Side-chain substitutions in a minibinder against a Planctomycetia PDZ domain-containing protein

The target is a PDZ domain-containing protein from Planctomycetia, or possibly one domain of it: MIRFYQLLTTTCLLLVFLSSLHADTYSLKRNDVITHVNTLNIHRIKDFWKAVKHSESSMYLTVQTAEGVKKVLHVQLPNHKVAPVARFGVDVSANKLAGVKVIHVRRNSPASRCQIATSRK

The starting design is a helical minibinder of 69 residues: SKLERILKTARKEMKKVLKEYAGEKDPELIIYIAVNPVYAAFADEEADDDEEEDKLVYKIAKKIFKELQ

In silico complex, binder last:
């Protein structure tokens, strides 16, 4: 009797813990706009790739989503032996107002599994 | 030379892009995407004129794309 409740309690705690490991991720998608890398304001495609290249193991992105939500994302990056585009896994274009616009996110890339640091409308 | 290493990197990345987009039939979209590996390869190179640099990057991307056809 008591051991059955201990098993149920332990199982519930494990399920809560496992669910928290999957929380707060975001995949960049087409028409999301990246306005900052770390603290650098991004205006040209070159600015974006220079900032990514100078990021070591991770970076922070400020993103305006296509739905109008502003997010700050934390991205884990592989080491610099991986070429810069593959290292992050996004293709971008110029944007009229500010930043660079996401036009494609490569499958299983760091760009597809960003961690949400903040999100606000 | 430094330029040769930059172009070698750009070609290598362009091949990966073209493989991933092999099903895409709009060649202008492919070129528009293909500038990304060229910009990334030239990320640390300084230029006097941003507009002229952008034109050069597109010319290089188009040339590499044609080479790989």
């Amino acid at each position: 009797m008591i051991r059955f409740y201990q098993l149920l309690t332990t199982t519930c705690l494990l399920l809560v813990f496992l669910s928290s490991l999957h929380a707060d991720t975001y995949s960049l998608k087409r028409n999301d706009v990246i306005t900052h890398v770390n603290t650098l304001n991004i205006h040209r495609i070159k600015d974006f790739w220079k900032a990514v290249k100078h990021s070591e193991s991770s970076m922070y992105l400020t993103v305006q989503t296509a739905e109008g939500v502003k997010k700050v994302l934390h991205v884990q990056l592989p080491n610099h032996k991986v070429a810069p585009v593959a290292r992050f896994g996004v293709d971008v274009s110029a944007n009229k107002l500010a930043g660079v616009k996401v036009i494609h996110v490569r499958r299983n890339s760091p760009a597809s599994r960003c961690q949400i640091a903040t999100s606000r409308k | 030379s430094k330029l040769e290493r930059i172009l070698k990197t750009a070609r290598k990345e362009m091949k990966k892009v073209l493989k991933e987009y092999a099903g895409e039939k709009d060649p202008e979209l492919i070129i528009y995407i293909a500038v990304n590996p060229v910009y990334a390869a030239f990320a640390d190179e300084e230029a006097d004129d941003d507009e002229e640099e952008d034109k050069l990057v597109y010319k290089i991307a188009k040339k590499i794309f044609k080479e790989l056809q």

The site has a nonpolar middle, formed by the target's I45, W49, P84 and V85, beside strands carrying D91, V92, S93, I103 and H104. Around it lie the target's basic R30, R44, K46, K50, K53 and R106. The binder lays its second helix across the middle, while its other two helices and a loop reach the edges. All structures and changes in binding described here are computed from modelled interfaces, not measured.

Trial 1 makes E20→I in the binder's first helix, and predicted binding is essentially unchanged. The glutamate hydrogen-bonds to target H104 and rests against target R106, whereas isoleucine only grazes the arginine. Those contacts seem to be worth little, and the starting sequence remains the working design.

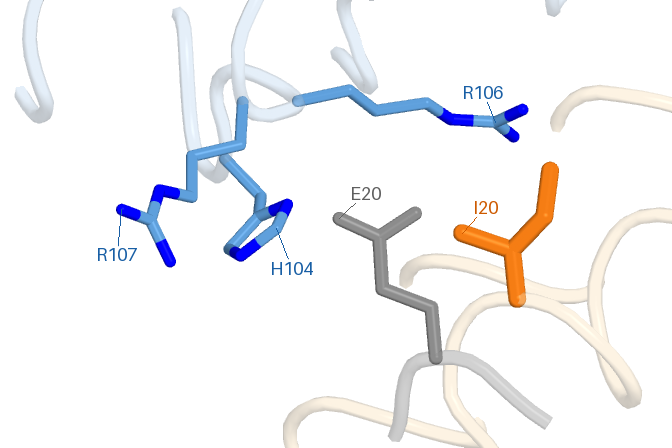
E20→I, with the old side chain in gray, the new one in orange, and target H104, R106 and R107 in blue. Only one of the repeated predictions is pictured each time, with dashes for its possible hydrogen bonds; the text goes by what most predictions agree on, which may be fewer bonds.

In trial 2, A40→M in the second helix ranks lower. The alanine sits against target W49 and P84, and with methionine the binder cannot be placed reliably. Probably there is room here for a methyl group and little more.

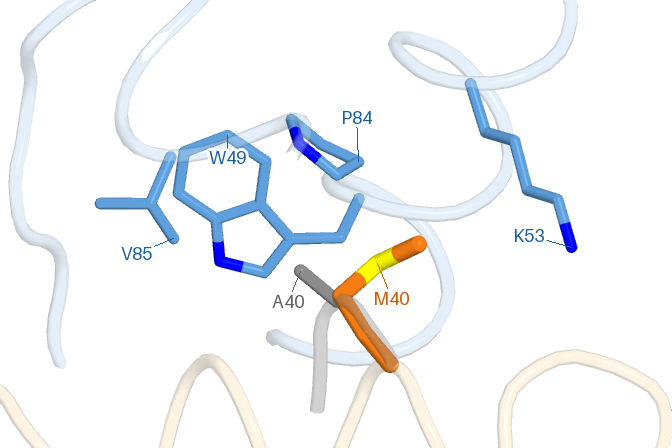
A40→M beside target W49, K53, P84 and V85.

Trial 3, N36→W in the same helix, reduces predicted binding. Asparagine fits against target W49, D91 and V92, hydrogen-bonding to W49 and the backbone of V92. The variant has no dependable modelled position, but a bulky indole would be unlikely to reproduce those bonds.

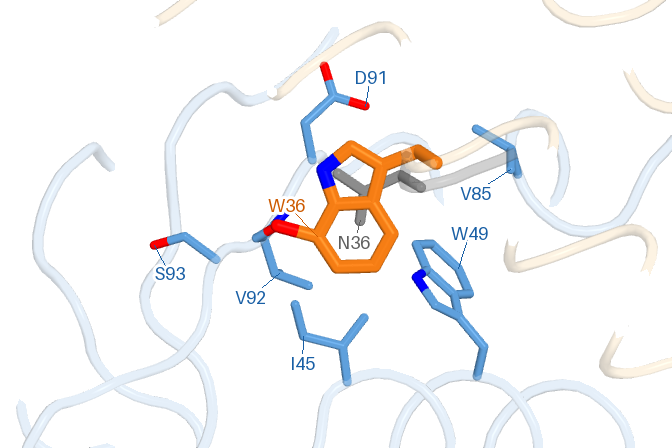
N36→W among target W49, D91, V92 and their neighbours.

Trial 4 makes L29→I, early in the second helix, and comes out far ahead in the prediction. Leucine has no consistent contact with the target, and isoleucine only brushes its R30 and I103. Elsewhere, binder Y32 gains contact with target I45, binder E20 loses its hydrogen bond to target H104, and binder I33 leaves target D91 and I103. The β-branched side chain may adjust how the helix sits, though the contacts do not explain so large a gain. I29 joins the working design.

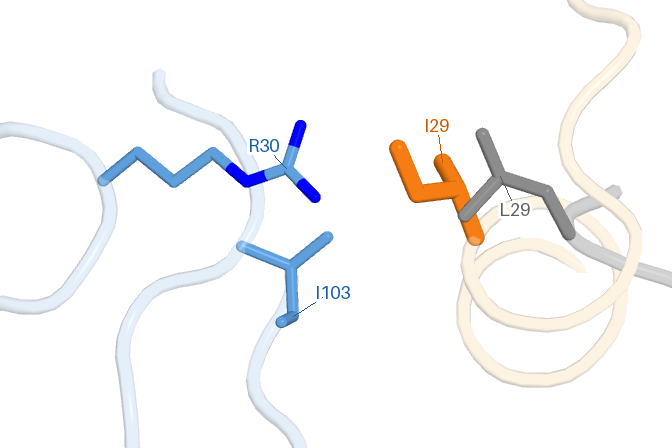
L29→I with target R30 and I103.

With N36→Q in trial 5, predicted binding is much weaker, and the arrangement of the complex becomes uncertain. Glutamine keeps the amide but carries it one methylene farther out, presumably overshooting target W49 and the V92 backbone.

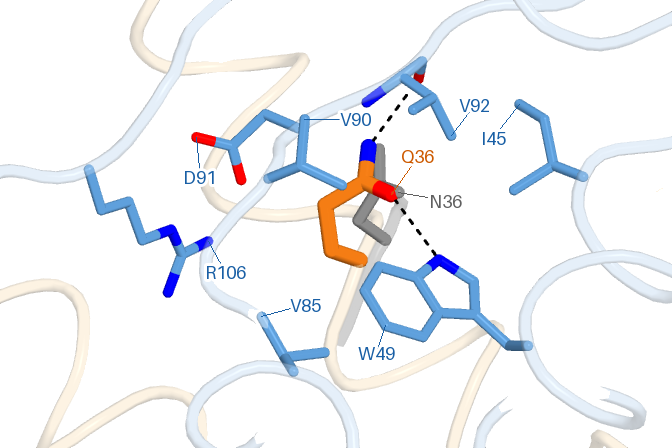
N36→Q near target W49, V90, D91 and V92.

Trial 6 reverses a charge in the first helix with E13→K, and it ranks far lower. In the working design, the glutamate lies against target A83 and forms a salt bridge with target R106. Lysine would be expected to repel that arginine, although the variant yields no trustworthy complex to inspect.

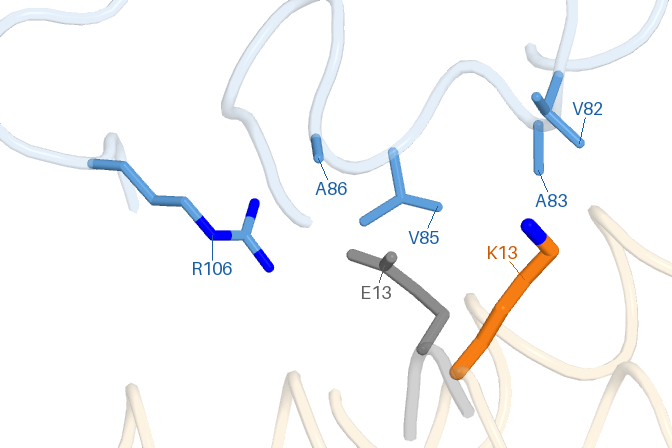
E13→K alongside target A83, V85, A86 and R106.

Trial 7, A47→S in the loop before the third helix, comes out behind in the prediction. Either residue makes only glancing contact with target K46. Farther away, binder I33 regains target D91, while binder Y32 loses target I45 and S93. Nothing local accounts for the result, though an altered loop might shift the second helix.

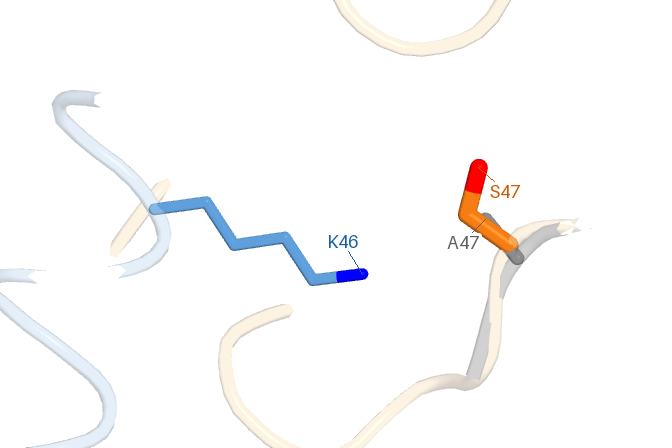
A47→S next to target K46.

In trial 8, Y39→T in the second helix sharply reduces predicted binding. The tyrosine lies across target I45 and K46, and with threonine the model finds no convincing placement. The short side chain likely cannot cover the surface that the ring does.

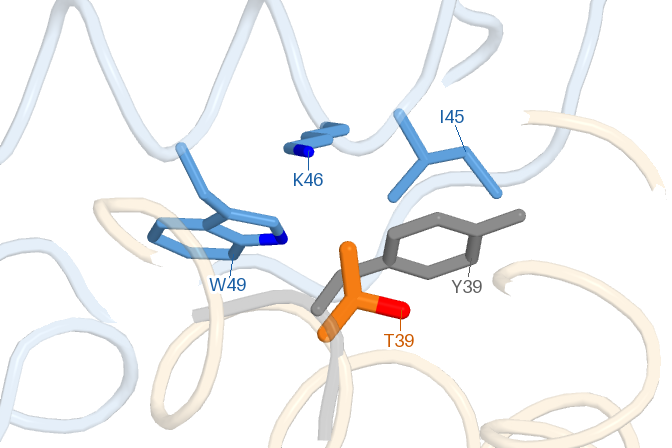
Y39→T with target I45, K46 and W49.

Trial 9 puts D50→I in the third helix, and predicted binding is far weaker. Both side chains lean on target R44, but only aspartate forms a salt bridge with it. Binder Y32 also loses target I45 and S93. This suggests that nonpolar contact cannot stand in for the charge here.

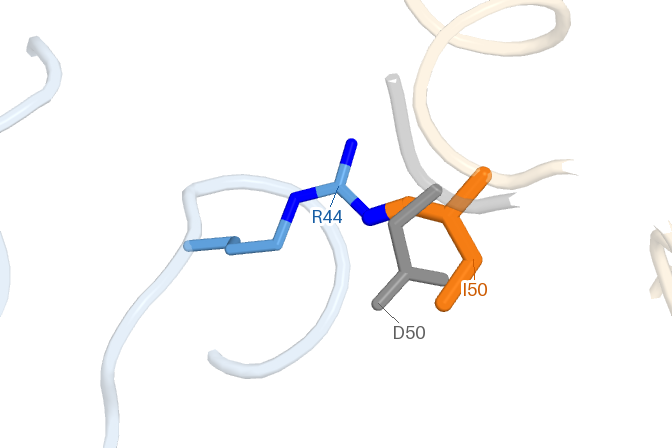
D50→I beside target R44.

Trial 10, N36→E, ranks far lower. No reliable interface emerges to replace the asparagine's hydrogen bonds. Glutamate is longer and would bring a negative charge close to target D91, and either could contribute.

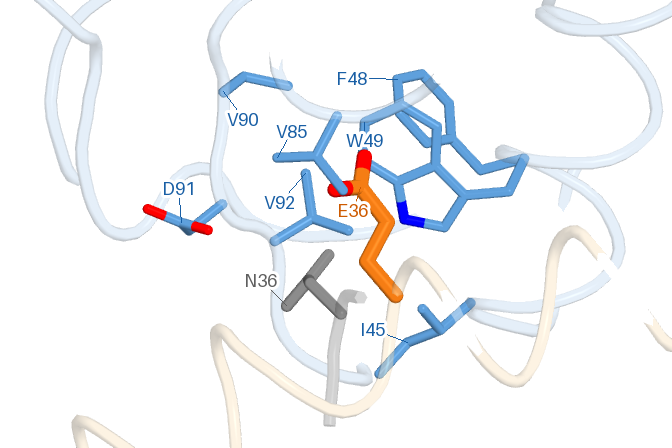
N36→E, laid onto the earlier design's pose, with target W49, D91 and V92.

The opposite charge, N36→K in trial 11, also greatly weakens predicted binding. One might expect lysine to pair with target D91, but the binder's position is left unresolved. Fit and hydrogen-bond geometry appear to matter more here than complementary charge.

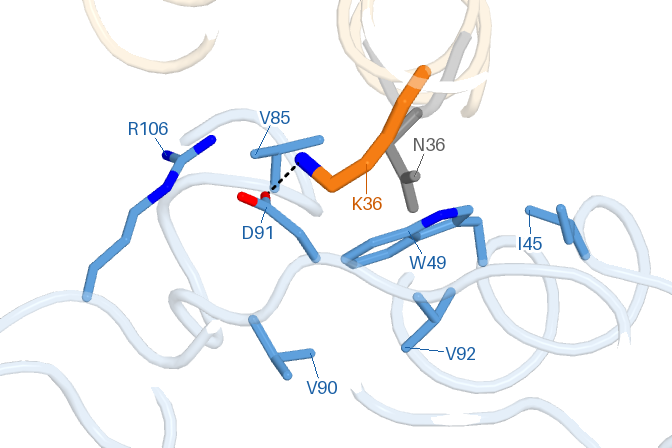
N36→K among target W49, V85, D91 and V92.

Trial 12 tries N36→H and falls far behind in the prediction, again without a well-defined complex. Histidine can donate and accept hydrogen bonds, as asparagine does, but its ring probably cannot present them to target W49 and V92 within the same space.

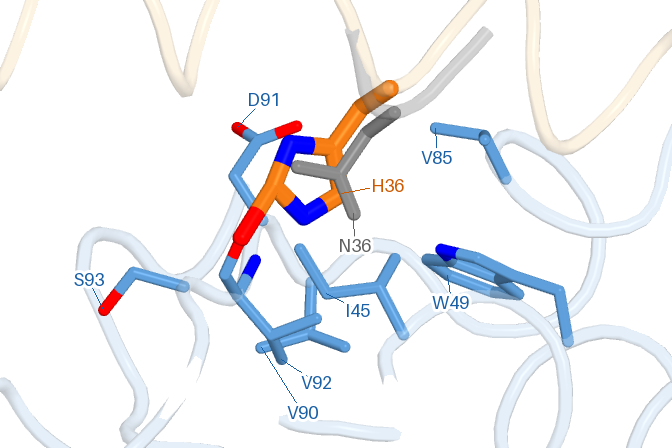
N36→H near target W49, D91, V92 and S93.

In trial 13, E53→Y in the third helix makes predicted binding much stronger. Glutamate forms salt bridges with target R44 and K46, and tyrosine gives these up while still lying against K46. Binder E13 gains contact with target P84 and a hydrogen bond to the target's V85 backbone, and binder Y39 reaches target W49. Binder Y32 loses target I45, and binder E45 loses its backbone hydrogen bond to target K46. An aromatic ring suits the aliphatic stem of a lysine, and this, with closer seating of the first helix, may outweigh the losses. Y53 is carried forward.

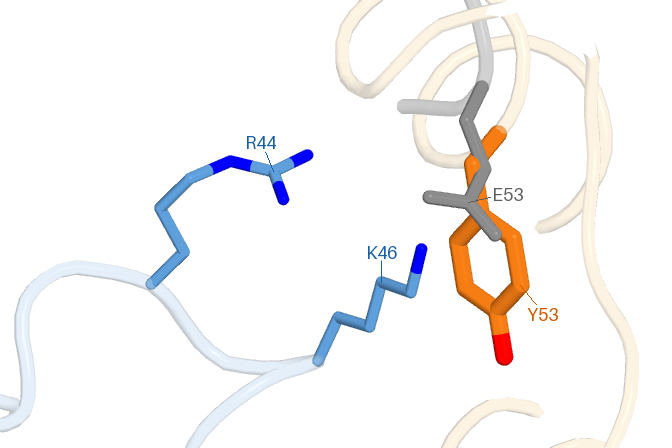
E53→Y with target R44 and K46.

Trial 14, I33→G in the second helix, ranks far higher. Isoleucine contacts target D91, I103 and H104, while glycine scarcely reaches D91. Binder Y21 now hydrogen-bonds to that aspartate, and binder D26 and E28 form salt bridges with target R30, though binder A43 loses contact with target K53. Glycine usually costs helix stability, so a plausible reading is that removing bulk lets the surrounding polar groups meet. The working design takes G33.

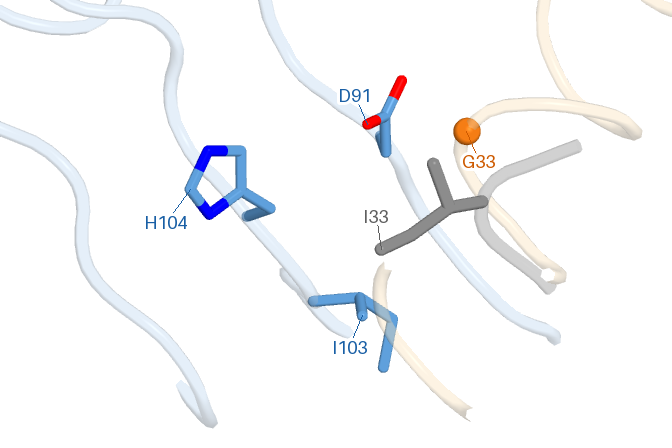
I33→G facing target D91, I103 and H104.

Trial 15 makes E46→K in the binder's loop, and predicted binding stays about the same. The glutamate has salt bridges with the target's K46 and K50, whereas the new lysine finds no lasting partner. These pairings may be solvent-exposed enough to contribute little. The working design keeps E46.

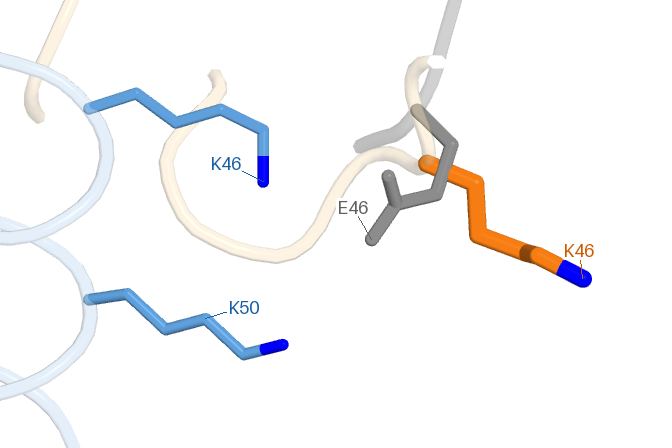
Binder E46→K beside the target's K46 and K50.

With A43→W in the same loop, trial 16 comes out far behind in the prediction. Alanine tucks against target W49 and K50, but tryptophan lies on target K53 instead. Binder D44 loses its contact and salt bridge with that lysine, along with its hydrogen bond to target H54. The large ring seems to displace its neighbour.

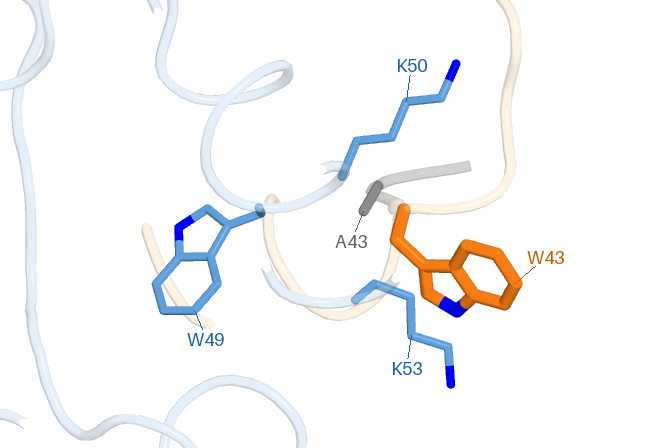
A43→W with target W49, K50 and K53.

In trial 17, N36→S reduces predicted binding. Serine touches target W49 and V85 and hydrogen-bonds to target D91, but lacks the asparagine's bonds to W49 and the V92 backbone. Binder Y21 gains a hydrogen bond to target R106, while binder T9 loses target P84, and binder E13 loses its packing against target V85 and its bond to the target's A86 backbone. A small polar residue apparently fits, but only partly replaces asparagine.

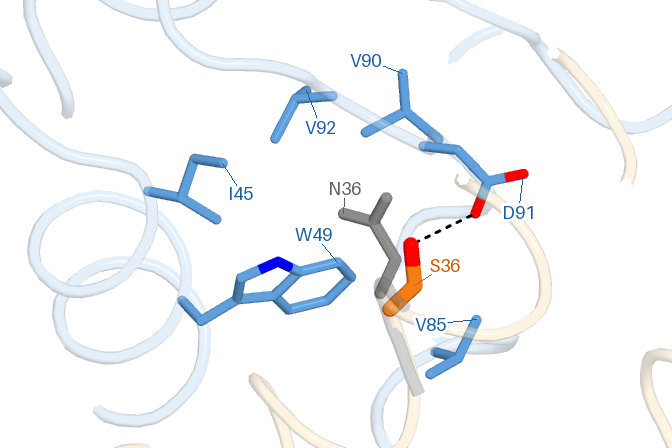
N36→S among target W49, V85, D91 and V92.

The best design overall carries the substitutions L29→I, I33→G and E53→Y, and ranks far higher than the start, with a confidently predicted interface: SKLERILKTARKEMKKVLKEYAGEKDPEIIIYGAVNPVYAAFADEEADDDEEYDKLVYKIAKKIFKELQ

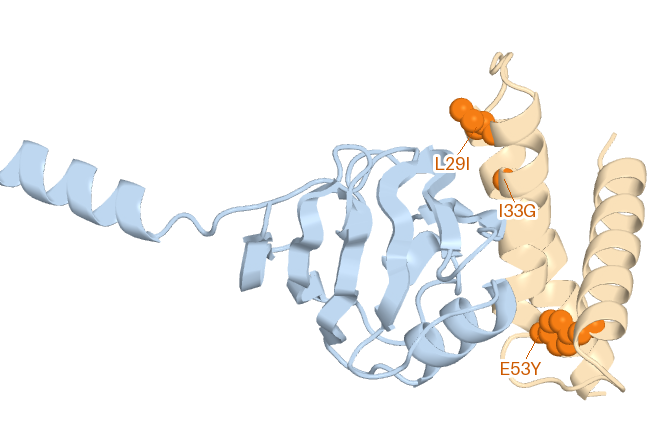
The whole final complex, with the target in pale blue, the binder in pale orange, and side chains that differ from the start as orange spheres.

Against this target, the predictions favor a binder centred on N36, whose short amide bonds to target W49 and the V92 backbone. Every replacement tried there ranks lower, whether larger, smaller or charged. Around it they favor the ring of Y39 over target I45 and K46, and alanine at binder positions 40 and 43, where bulk is best avoided. Earlier in the second helix, they prefer isoleucine to leucine at 29 and glycine to isoleucine at 33, and in the loop, alanine to serine at 47.

At the basic rim, the predictions favor keeping binder E13 acidic near target residues 83 to 86, and binder D50 paired with target R44. Yet salt bridges are not equally valuable: binder position 53 does much better with a tyrosine against target K46, and binder E46 tolerates charge reversal, much as E20 tolerates isoleucine. The changes to avoid most are a positive charge at 13, a nonpolar residue at 50, loss of the ring at 39, a large ring at 43, and any disturbance of the asparagine at 36.